# Mutating a nanobody against a MoaD/ThiS family protein

The target was a MoaD/ThiS family protein from a Thermoproteota archaeon: MKVRFKLFSIFREEAGASEVVVQIPEGSTILDAVKELARVKPRLKKRLLNGDGTLKRGFHLMRDQRWPKPDEKVRDGDLIVIFPPVGGG

The starting nanobody, numbered sequentially along the chain like the target, was: QVQLQESGGGLVQAGGSLRLSCAVSGSSLRIVFMGWYRQAPGKQREFVASIILGVFIVYRDSVKGRFTISRDNAKNTVYLQMNSLKPEDTAVYYCNAGIPRGSDIYLFDRYWGQGTQVTVSS

Predicted complex (target, then binder):
């Protein structure tokens, strides 16, 4: 199934693209999709993932205008938005 | 009470333009996102555009270059300028907003407007 990532700021810059599509197996989670993004765009790995394969803190990940948990299942054609924190918070 | 009020829908010929507005009232809290979804008869509601944290703008691919989302911070109002309209843009357009319960943007409620009909004739 396909998952689209829309990337802003440093994530866009390090990926070399504002949008990246990844292919992952049915039944995959948000975390699985992020791992695949890091595999196809290796410069993102240290920004997105800890050494133990969990999501790093210090960025926001949004799907369907919600903050999904890493273990939530993705759907075919999902759009996942990745952006840094902005001031005030 | 938080309320979202859409306006600006109507009937327009293909190639025409409409501007939708959505005003949020009943809250002084920072808005996590404002945006638009649409639903045609017999179809699932689909994402159109949003502004996240006032700065990160996202569009559905099929509307990029034709639709522009913008925001008036002073009035808690979001706009959707729809140009080069096509019959497939015909739908009820819903405004939505995420409004935090406090200072933590991870704890927000989602609010929806009543919808405004957009009909594009060929």
């Amino acid at each position: 199934m396909k998952v689209r990532f829309k990337l802003f700021s440093i994530f866009r810059e390090e990926a070399g693209a504002s949008e990246v599509v990844v292919q992952i197996p049915e039944g995959s989670t948000i975390l699985d999709a992020v791992k695949e993004l890091a595999r196809v765009k290796p410069r993102l790995k240290k920004r997105l993932l800890n050494g133990d394969g969990t999501l790093k803190r210090g960025f926001h990940l949004m799907r369907d205008q919600r903050w999904p948990k890493p273990d939530e299942k993705v759907r075919d054609g999902d759009l996942i938005v990745i952006f840094p924190p902005v001031g005030g918070g | 009470q938080v309320q979202l009020q859409e306006s600006g829908g109507g009937l327009v010929q293909a190639g025409g333009s409409l501007r939708l507005s959505c005003a949020v009232s009943g809250s002084s809290l920072r808005i996590v996102f404002m945006g638009w979804y649409r639903q045609a008869p017999g179809k699932q509601r689909e994402f159109v555009a949003s502004i996240i944290l006032g700065v990160f703008i996202v569009y559905r691919d099929s509307v990029k270059g034709r639709f522009t989302i913008s925001r008036d911070n002073a009035k808690n109002t979001v706009y959707l300028q729809m140009n080069s309209l096509k019959p497939e843009d015909t739908a009820v357009y819903y405004c939505n907003a995420g409004i935090p319960r406090g200072s933590d943007i991870y704890l927000f409620d989602r609010y929806w407007g009543q919808g405004t009909q957009v009909t594009v004739s060929s």

All structures and changes in binding described here were predicted by computation, and none was measured.

## CDR2 and the target's hydrophobic patch

The first candidate carried F56S. In the binder's CDR2, F56 lay against a nonpolar patch formed by the target's F8, F83, P84 and V86. Against the target, the F56S variant was predicted to perform worse than the starting design, which remained the incumbent, or best design so far. No reliable bound arrangement emerged. Serine is small and polar, and probably could not cover the surface that the phenyl ring had buried.

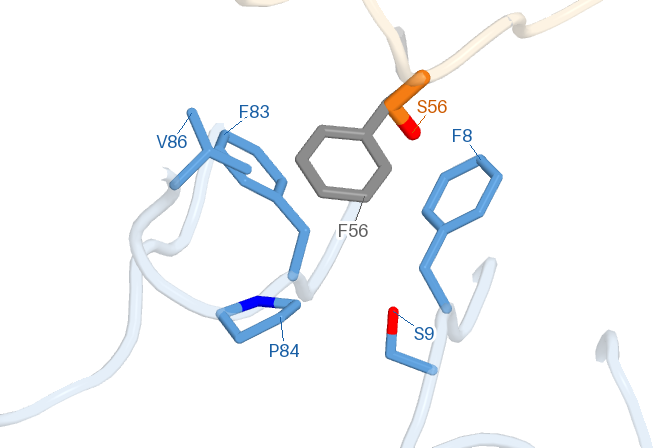
F56S laid onto the earlier design's pose, with the old side chain in gray, the new one in orange and target residues including F8, F83, P84 and V86 in blue. Throughout, dashed lines are the polar contacts of just the one model drawn; only those that persist from model to model count as bonds in the text.

The next candidate was F56P+Y106R. Binder F56 covered the hydrophobic patch, while Y106 in CDR3 hydrogen-bonded to target H60 and rested against both H60 and W67. In this variant, the binder's predicted hold on the target was far weaker, and the incumbent stayed. The complex could not be modelled with confidence. Proline removes the aromatic ring and constrains the backbone, but this pair alone could not show what either mutation contributed.

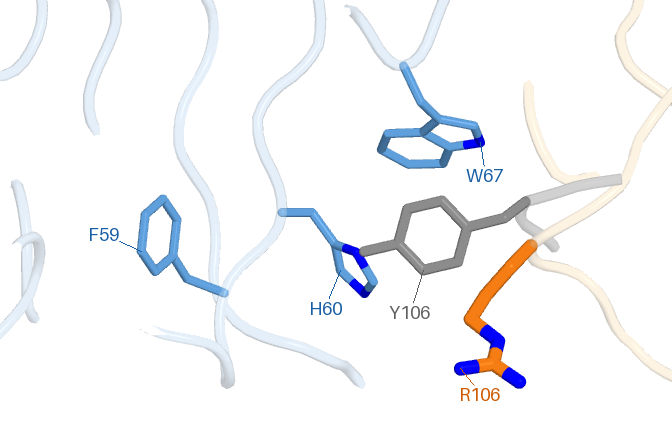
Y106R laid onto the earlier design's pose, near target F59, H60 and W67.

I52G altered a CDR2 residue that touched the target's M62 and F83. The modelled interface after I52G was plausibly far less stable, and the mutation was dropped. The binder's position became uncertain. Glycine has no side chain, so it likely left a gap beside these nonpolar target residues, and it may also have loosened the loop that carried binder F56.

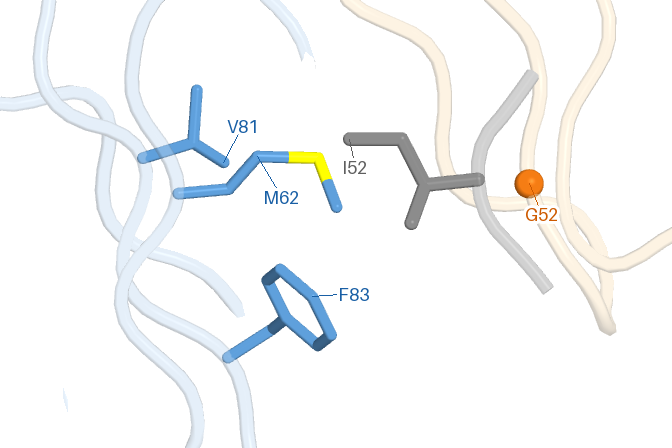
I52G laid onto the earlier design's pose, near target M62, V81 and F83.

## Around the target's Q65 and W67

Y106H exchanged the binder tyrosine that met target H60 and W67 for a smaller aromatic residue. Against the target, this variant was predicted to perform on par with the incumbent, which was retained. H106 still leaned on target W67 but no longer touched or hydrogen-bonded to H60. This suggested that the tyrosine's bond to target H60 was worth little, as often happens when water can satisfy the same groups.

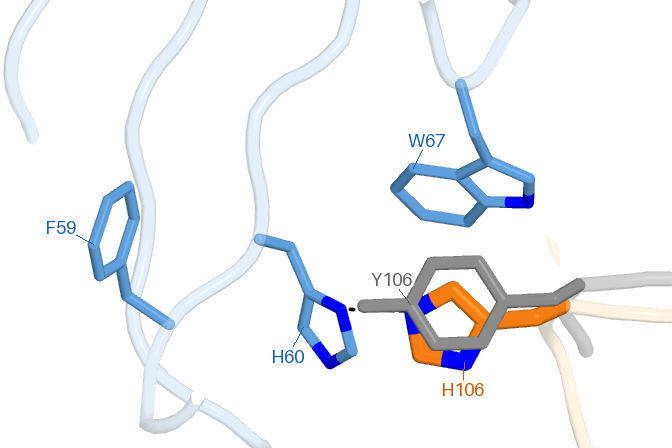
Y106H beside target F59, H60 and W67.

F33N+I105V changed two binder loops. F33 in CDR1 lay against target Q65, and I105 in CDR3 both touched target W67 and hydrogen-bonded to it through its own backbone. In this variant, the binder's hold was computed to be weaker, so neither mutation was kept. There was no dependable structure to inspect. The shorter valine may have fitted target W67 less well, but its effect could not be separated from that of the asparagine.

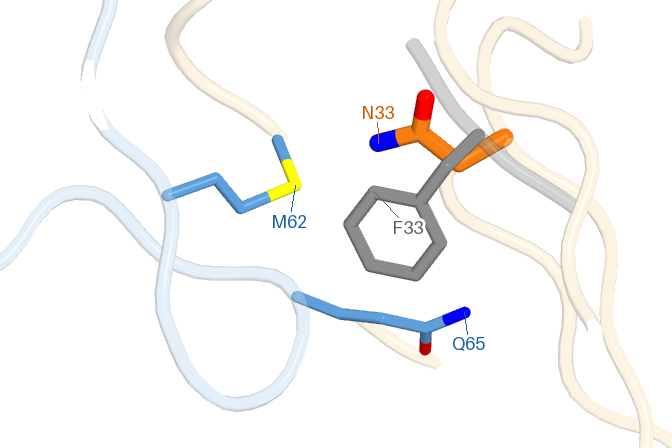
F33N beside target M62 and Q65.

F56I+F108Y replaced the binder's ring on the hydrophobic patch and added a hydroxyl to F108, which rested on target W67. The predicted interface after these mutations was plausibly much less stable, and the incumbent stood. The binder could not be placed reliably. Isoleucine is hydrophobic, but its branched shape may have been a poor substitute for a flat ring. The new hydroxyl could also have been costly.

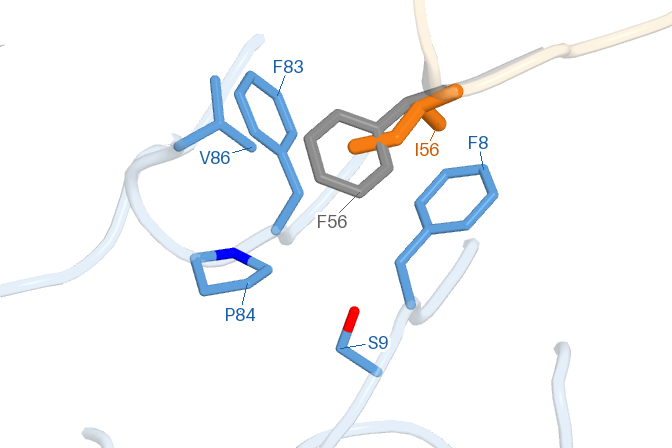
F56I laid onto the earlier design's pose, near target F8, F83, P84 and V86.

Y106R then came alone, replacing the binder tyrosine that bonded to target H60 and lay against H60 and W67. Against the target, the Y106R variant was predicted to perform far better than the incumbent, and it took over that role. R106 kept only the contact with target W67. Elsewhere, binder V32 reached target W67, binder S50 formed a hydrogen bond to target Q65, and binder V58 met target L79, while the backbone bond from binder I105 to target W67 disappeared.

Arginine's flat, charged end can interact favorably with a tryptophan ring, which might explain why it outdid both tyrosine and histidine, although the neighboring adjustments may also have helped. In hindsight, F56P was the likely liability in F56P+Y106R.

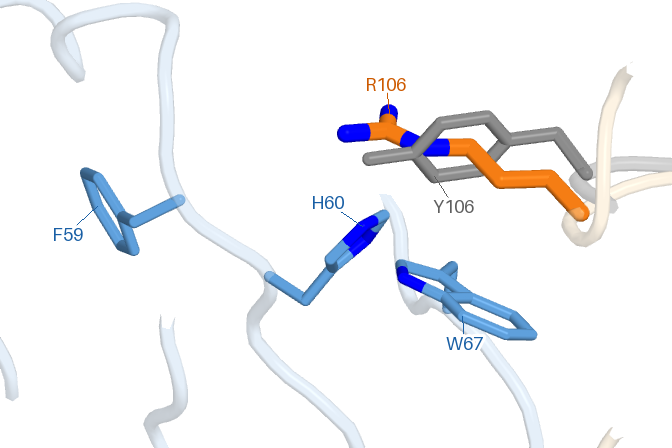
Y106R beside target F59, H60 and W67.

## The target's C-terminal tail and neighboring surfaces

F33N+L53R was built on the incumbent containing R106. Binder F33 now touched target M62 and Q65, and binder L53 in CDR2 touched target F83 and V86. In this variant, the binder's predicted hold was stronger, and both mutations were carried forward. N33 hydrogen-bonded to target Q65. R53 stayed against target V86 and bonded to the backbone of G87 and G89 in the target's tail.

In the binder's framework, F47 replaced Y37 against target Q65, and K64 lay near the like charge of target K6 instead of R4. Binder V58 lost its contact with target L79. Both mutations made chemical sense, since an amide can pair with glutamine and a glycine-rich tail exposes backbone oxygens to a long donor such as arginine. Neither could be credited alone.

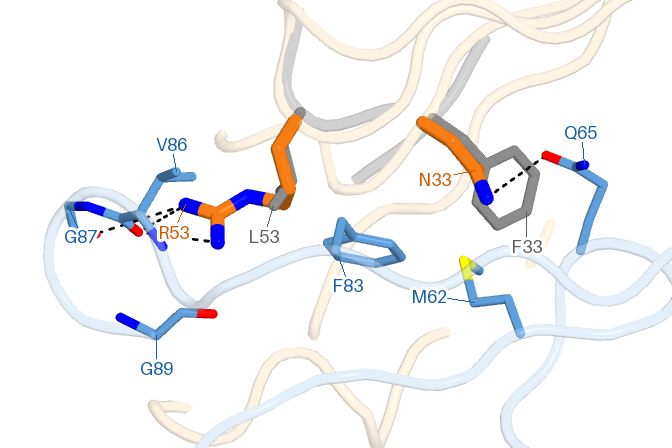
F33N+L53R among target M62, Q65, F83, V86, G87 and G89.

F56V+Y59I combined a change at the binder's ring on the hydrophobic patch with one at binder Y59, which had no consistent target contact. The modelled interface after these mutations was plausibly far less stable, and both were discarded. No trustworthy complex was obtained. Valine was probably too small to span the patch, although Y59 might also have supported the nanobody's own structure.

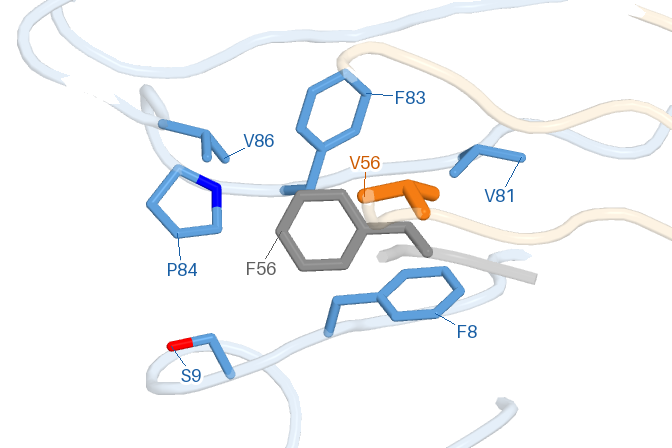
F56V beside target F8, V81, F83, P84 and V86.

N33Y+R106Y placed tyrosines where binder N33 bonded to target Q65 and binder R106 rested on target W67. Against the target, this variant was expected to perform far worse than the incumbent, and it was set aside. Y33 touched target Q65 without a hydrogen bond. Y106 recovered its original contacts with target H60 and W67, and binder I105 regained its backbone bond to W67. However, binder F47 left target Q65, and binder R110 lost its bond to that residue's backbone. Undoing Y106R probably explained part of the decline, and the poorer bonding around target Q65 may have added to it.

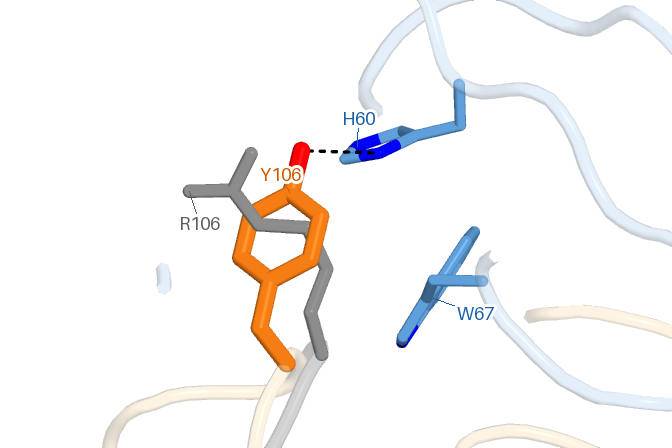
R106Y beside target H60 and W67.

I105P changed the CDR3 isoleucine that now lay against target H60 and W67. In the I105P variant, the binder's computed hold was much weaker, so isoleucine stayed. The new contacts could not be established. Proline lacks a backbone amide hydrogen and restricts a loop's shape, so it may have displaced the adjacent binder R106 as well as removing the isoleucine's packing.

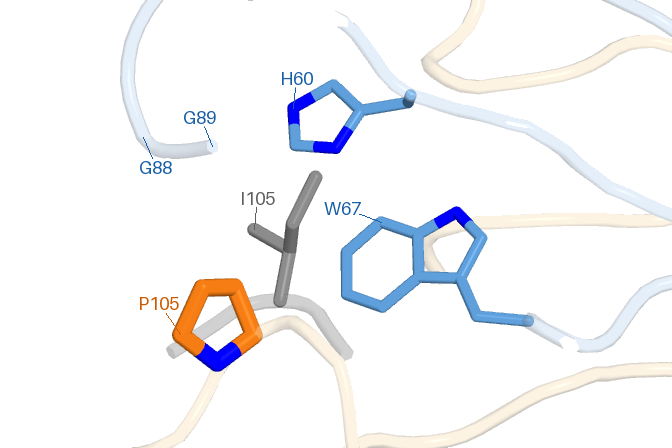
I105P near target H60, W67, G88 and G89.

S50H+R106M altered the binder serine bonded to target Q65 and the binder arginine on target W67. The predicted interface after this pair was plausibly far less stable, leaving the incumbent in place. The bound geometry was unresolved. Histidine may have been too bulky for the serine's site, and methionine offers much of arginine's length without its charge. Either could have caused the loss.

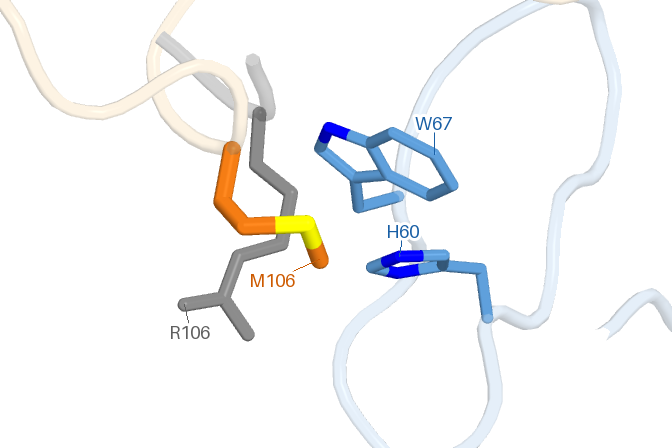
R106M beside target H60 and W67.

## CDR2 between the patch, the tail and Q65

F56M+I57Y changed adjacent binder residues: F56 covered the hydrophobic patch, whereas I57 only grazed target K6 and F8. Against the target, this variant was predicted to perform far worse than the incumbent and was not adopted. It gave no convincing binding mode. Flexible methionine may have been unable to reproduce the packing of a rigid ring, though the larger residue at position 57 might also have interfered.

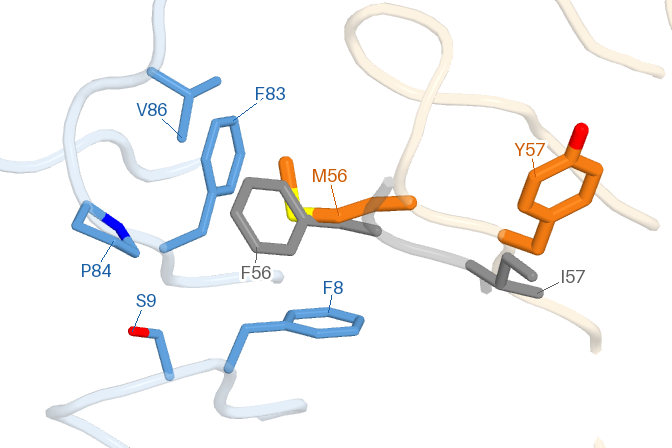
F56M+I57Y near target F8, F83, P84 and V86.

R53H+Y59W replaced the binder arginine that touched target V86 and bonded to the backbone of G87 and G89, together with binder Y59, which lacked a regular partner on the target. In this variant, the binder's predicted hold was far weaker, and the incumbent remained. H53 lay against target F83 and V86, as leucine once had, but made no hydrogen bonds to the tail. W59 found no lasting contact, while binder R110 gained packing against target Q65. Losing the tail bonds was the most visible explanation, although an indirect effect of tryptophan remained possible.

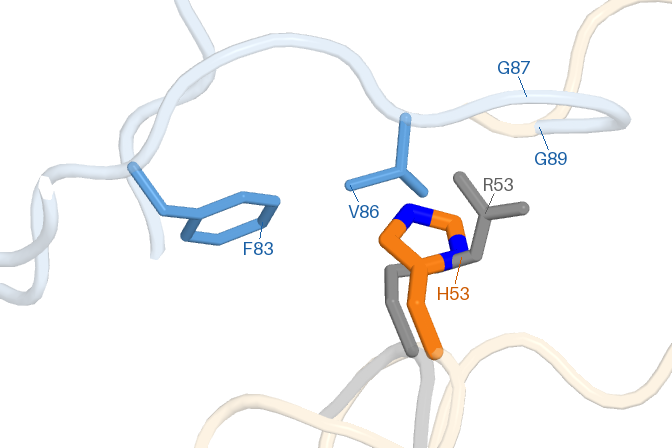
R53H beside target F83, V86, G87 and G89.

I52Y+F56L enlarged the binder residue on target M62 and F83 and shrank the one on target F8, F83, P84 and V86. The computed interface after this exchange was plausibly much less stable, and the pair was rejected. The binder's placement was too uncertain to assign contacts. Adding a ring at one position apparently did not make up for removing one at the other, perhaps because the patch required a particular shape as well as nonpolar bulk.

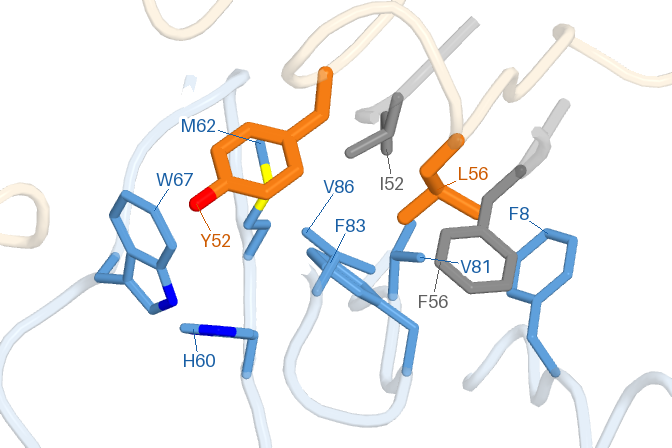
I52Y+F56L among target residues including F8, M62, V81, F83 and V86.

R53L+F56P restored leucine where binder R53 met the target's tail and put proline where binder F56 covered the patch. Against the target, this variant was expected to perform far worse than the incumbent, which was kept. No well-defined complex resulted. The pair probably sacrificed the tail hydrogen bonds and the aromatic packing together, in keeping with the poor prediction for the earlier F56P candidate.

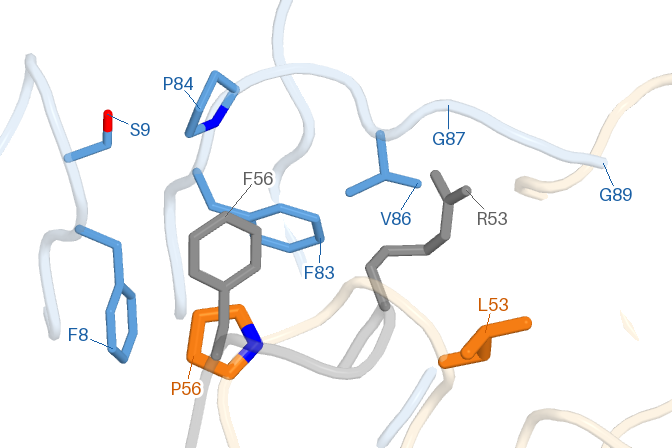
R53L+F56P near target F8, F83, P84, V86, G87 and G89.

S50D+R110P changed binder residues that shared a partner: S50 hydrogen-bonded to target Q65, and R110 in CDR3 bonded to its backbone. In this variant, the binder's modelled hold was far weaker, and neither mutation survived. The structure was too doubtful to interpret. Aspartate may have put a charge in a confined polar site, while proline could not supply arginine's hydrogen bond and may have bent CDR3.

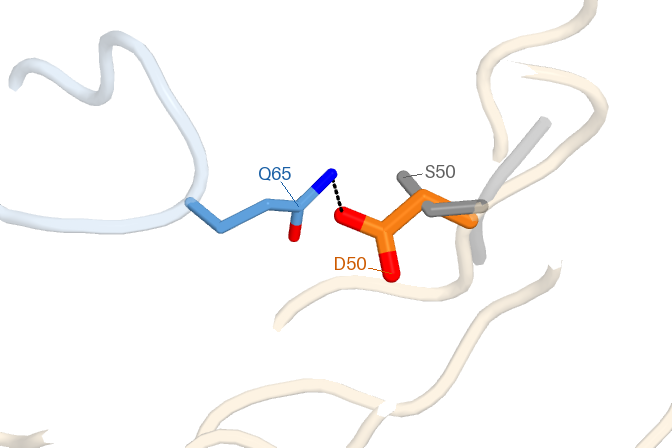
S50D beside target Q65.

## The loops in and around the contact surface

P100A+R101T changed two CDR3 residues, neither of which touched the target consistently. The predicted interface after these mutations was plausibly more stable, and this candidate became the incumbent. Binder A100 and T101 also made no persistent target contact, so the contacts did not explain the gain. Removing proline may have let the loop settle more easily, or removing a positive charge may have eased repulsion, but both ideas were conjecture.

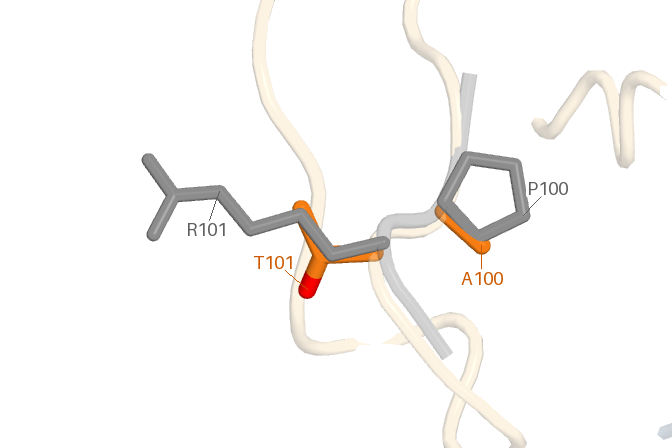
P100A+R101T, with no target residue close enough to be drawn.

R30P+F56G replaced binder R30 in CDR1, which bonded to the backbone of target G88, and binder F56 on the hydrophobic patch. Against the target, this variant was predicted to perform far worse than the incumbent and was discarded. It could not be positioned with any certainty. Proline cannot donate the arginine's hydrogen bond and glycine offers no side chain to bury, so the binder likely lost support at both the tail and the patch.

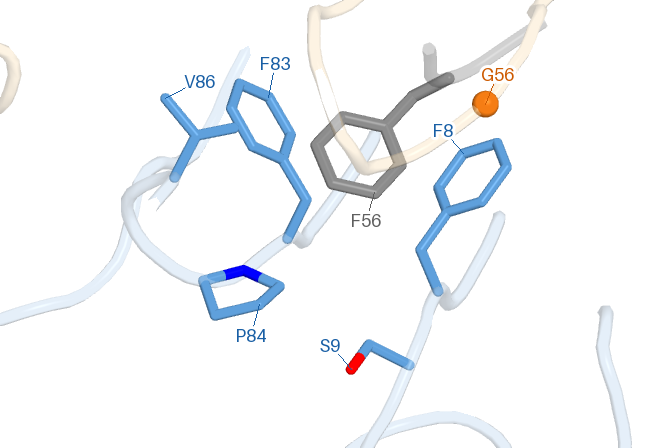
F56G beside target F8, F83, P84 and V86.

## The interface as a whole

The best design carried F33N+L53R+P100A+R101T+Y106R. It had a confidently modelled interface and was predicted to bind far better than the starting nanobody.

Its sequence was: QVQLQESGGGLVQAGGSLRLSCAVSGSSLRIVNMGWYRQAPGKQREFVASIIRGVFIVYRDSVKGRFTISRDNAKNTVYLQMNSLKPEDTAVYYCNAGIATGSDIRLFDRYWGQGTQVTVSS

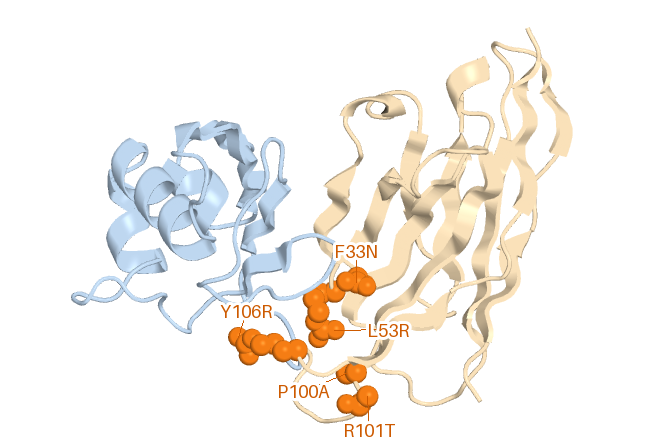
The whole final complex, with the target in pale blue, the binder in pale orange and the side chains that differ from the start as orange spheres.

The predictions favored closely fitting nonpolar side chains on the target's hydrophobic face: binder F56 on target F8, F83, P84 and V86, and binder I52 on target M62 and F83. Binder V58 extended this cover to target V81, and binder D61 and K64 formed salt bridges with target R4 and E19, respectively, though none of these three binder positions was varied.

Around target W67, the predictions favored arginine at binder position 106, the only gain traced to a single mutation, with binder V32, I105 and F108 providing nonpolar packing. Target Q65 appeared to suit small, neutral hydrogen-bonding partners, binder N33 and S50, with binder R110 reaching its backbone. The target's glycine tail appeared to suit long hydrogen-bond donors, supplied by binder R53 and R30. Away from direct contact, binder A100 and T101 were favored as a pair.

The predictions argued against trimming binder I52 to glycine, putting proline at binder position 105, or giving up the arginines at positions 53 and 106. They argued most consistently against replacing binder F56: every candidate without that ring was predicted to bind less well, although only F56S tested its loss alone.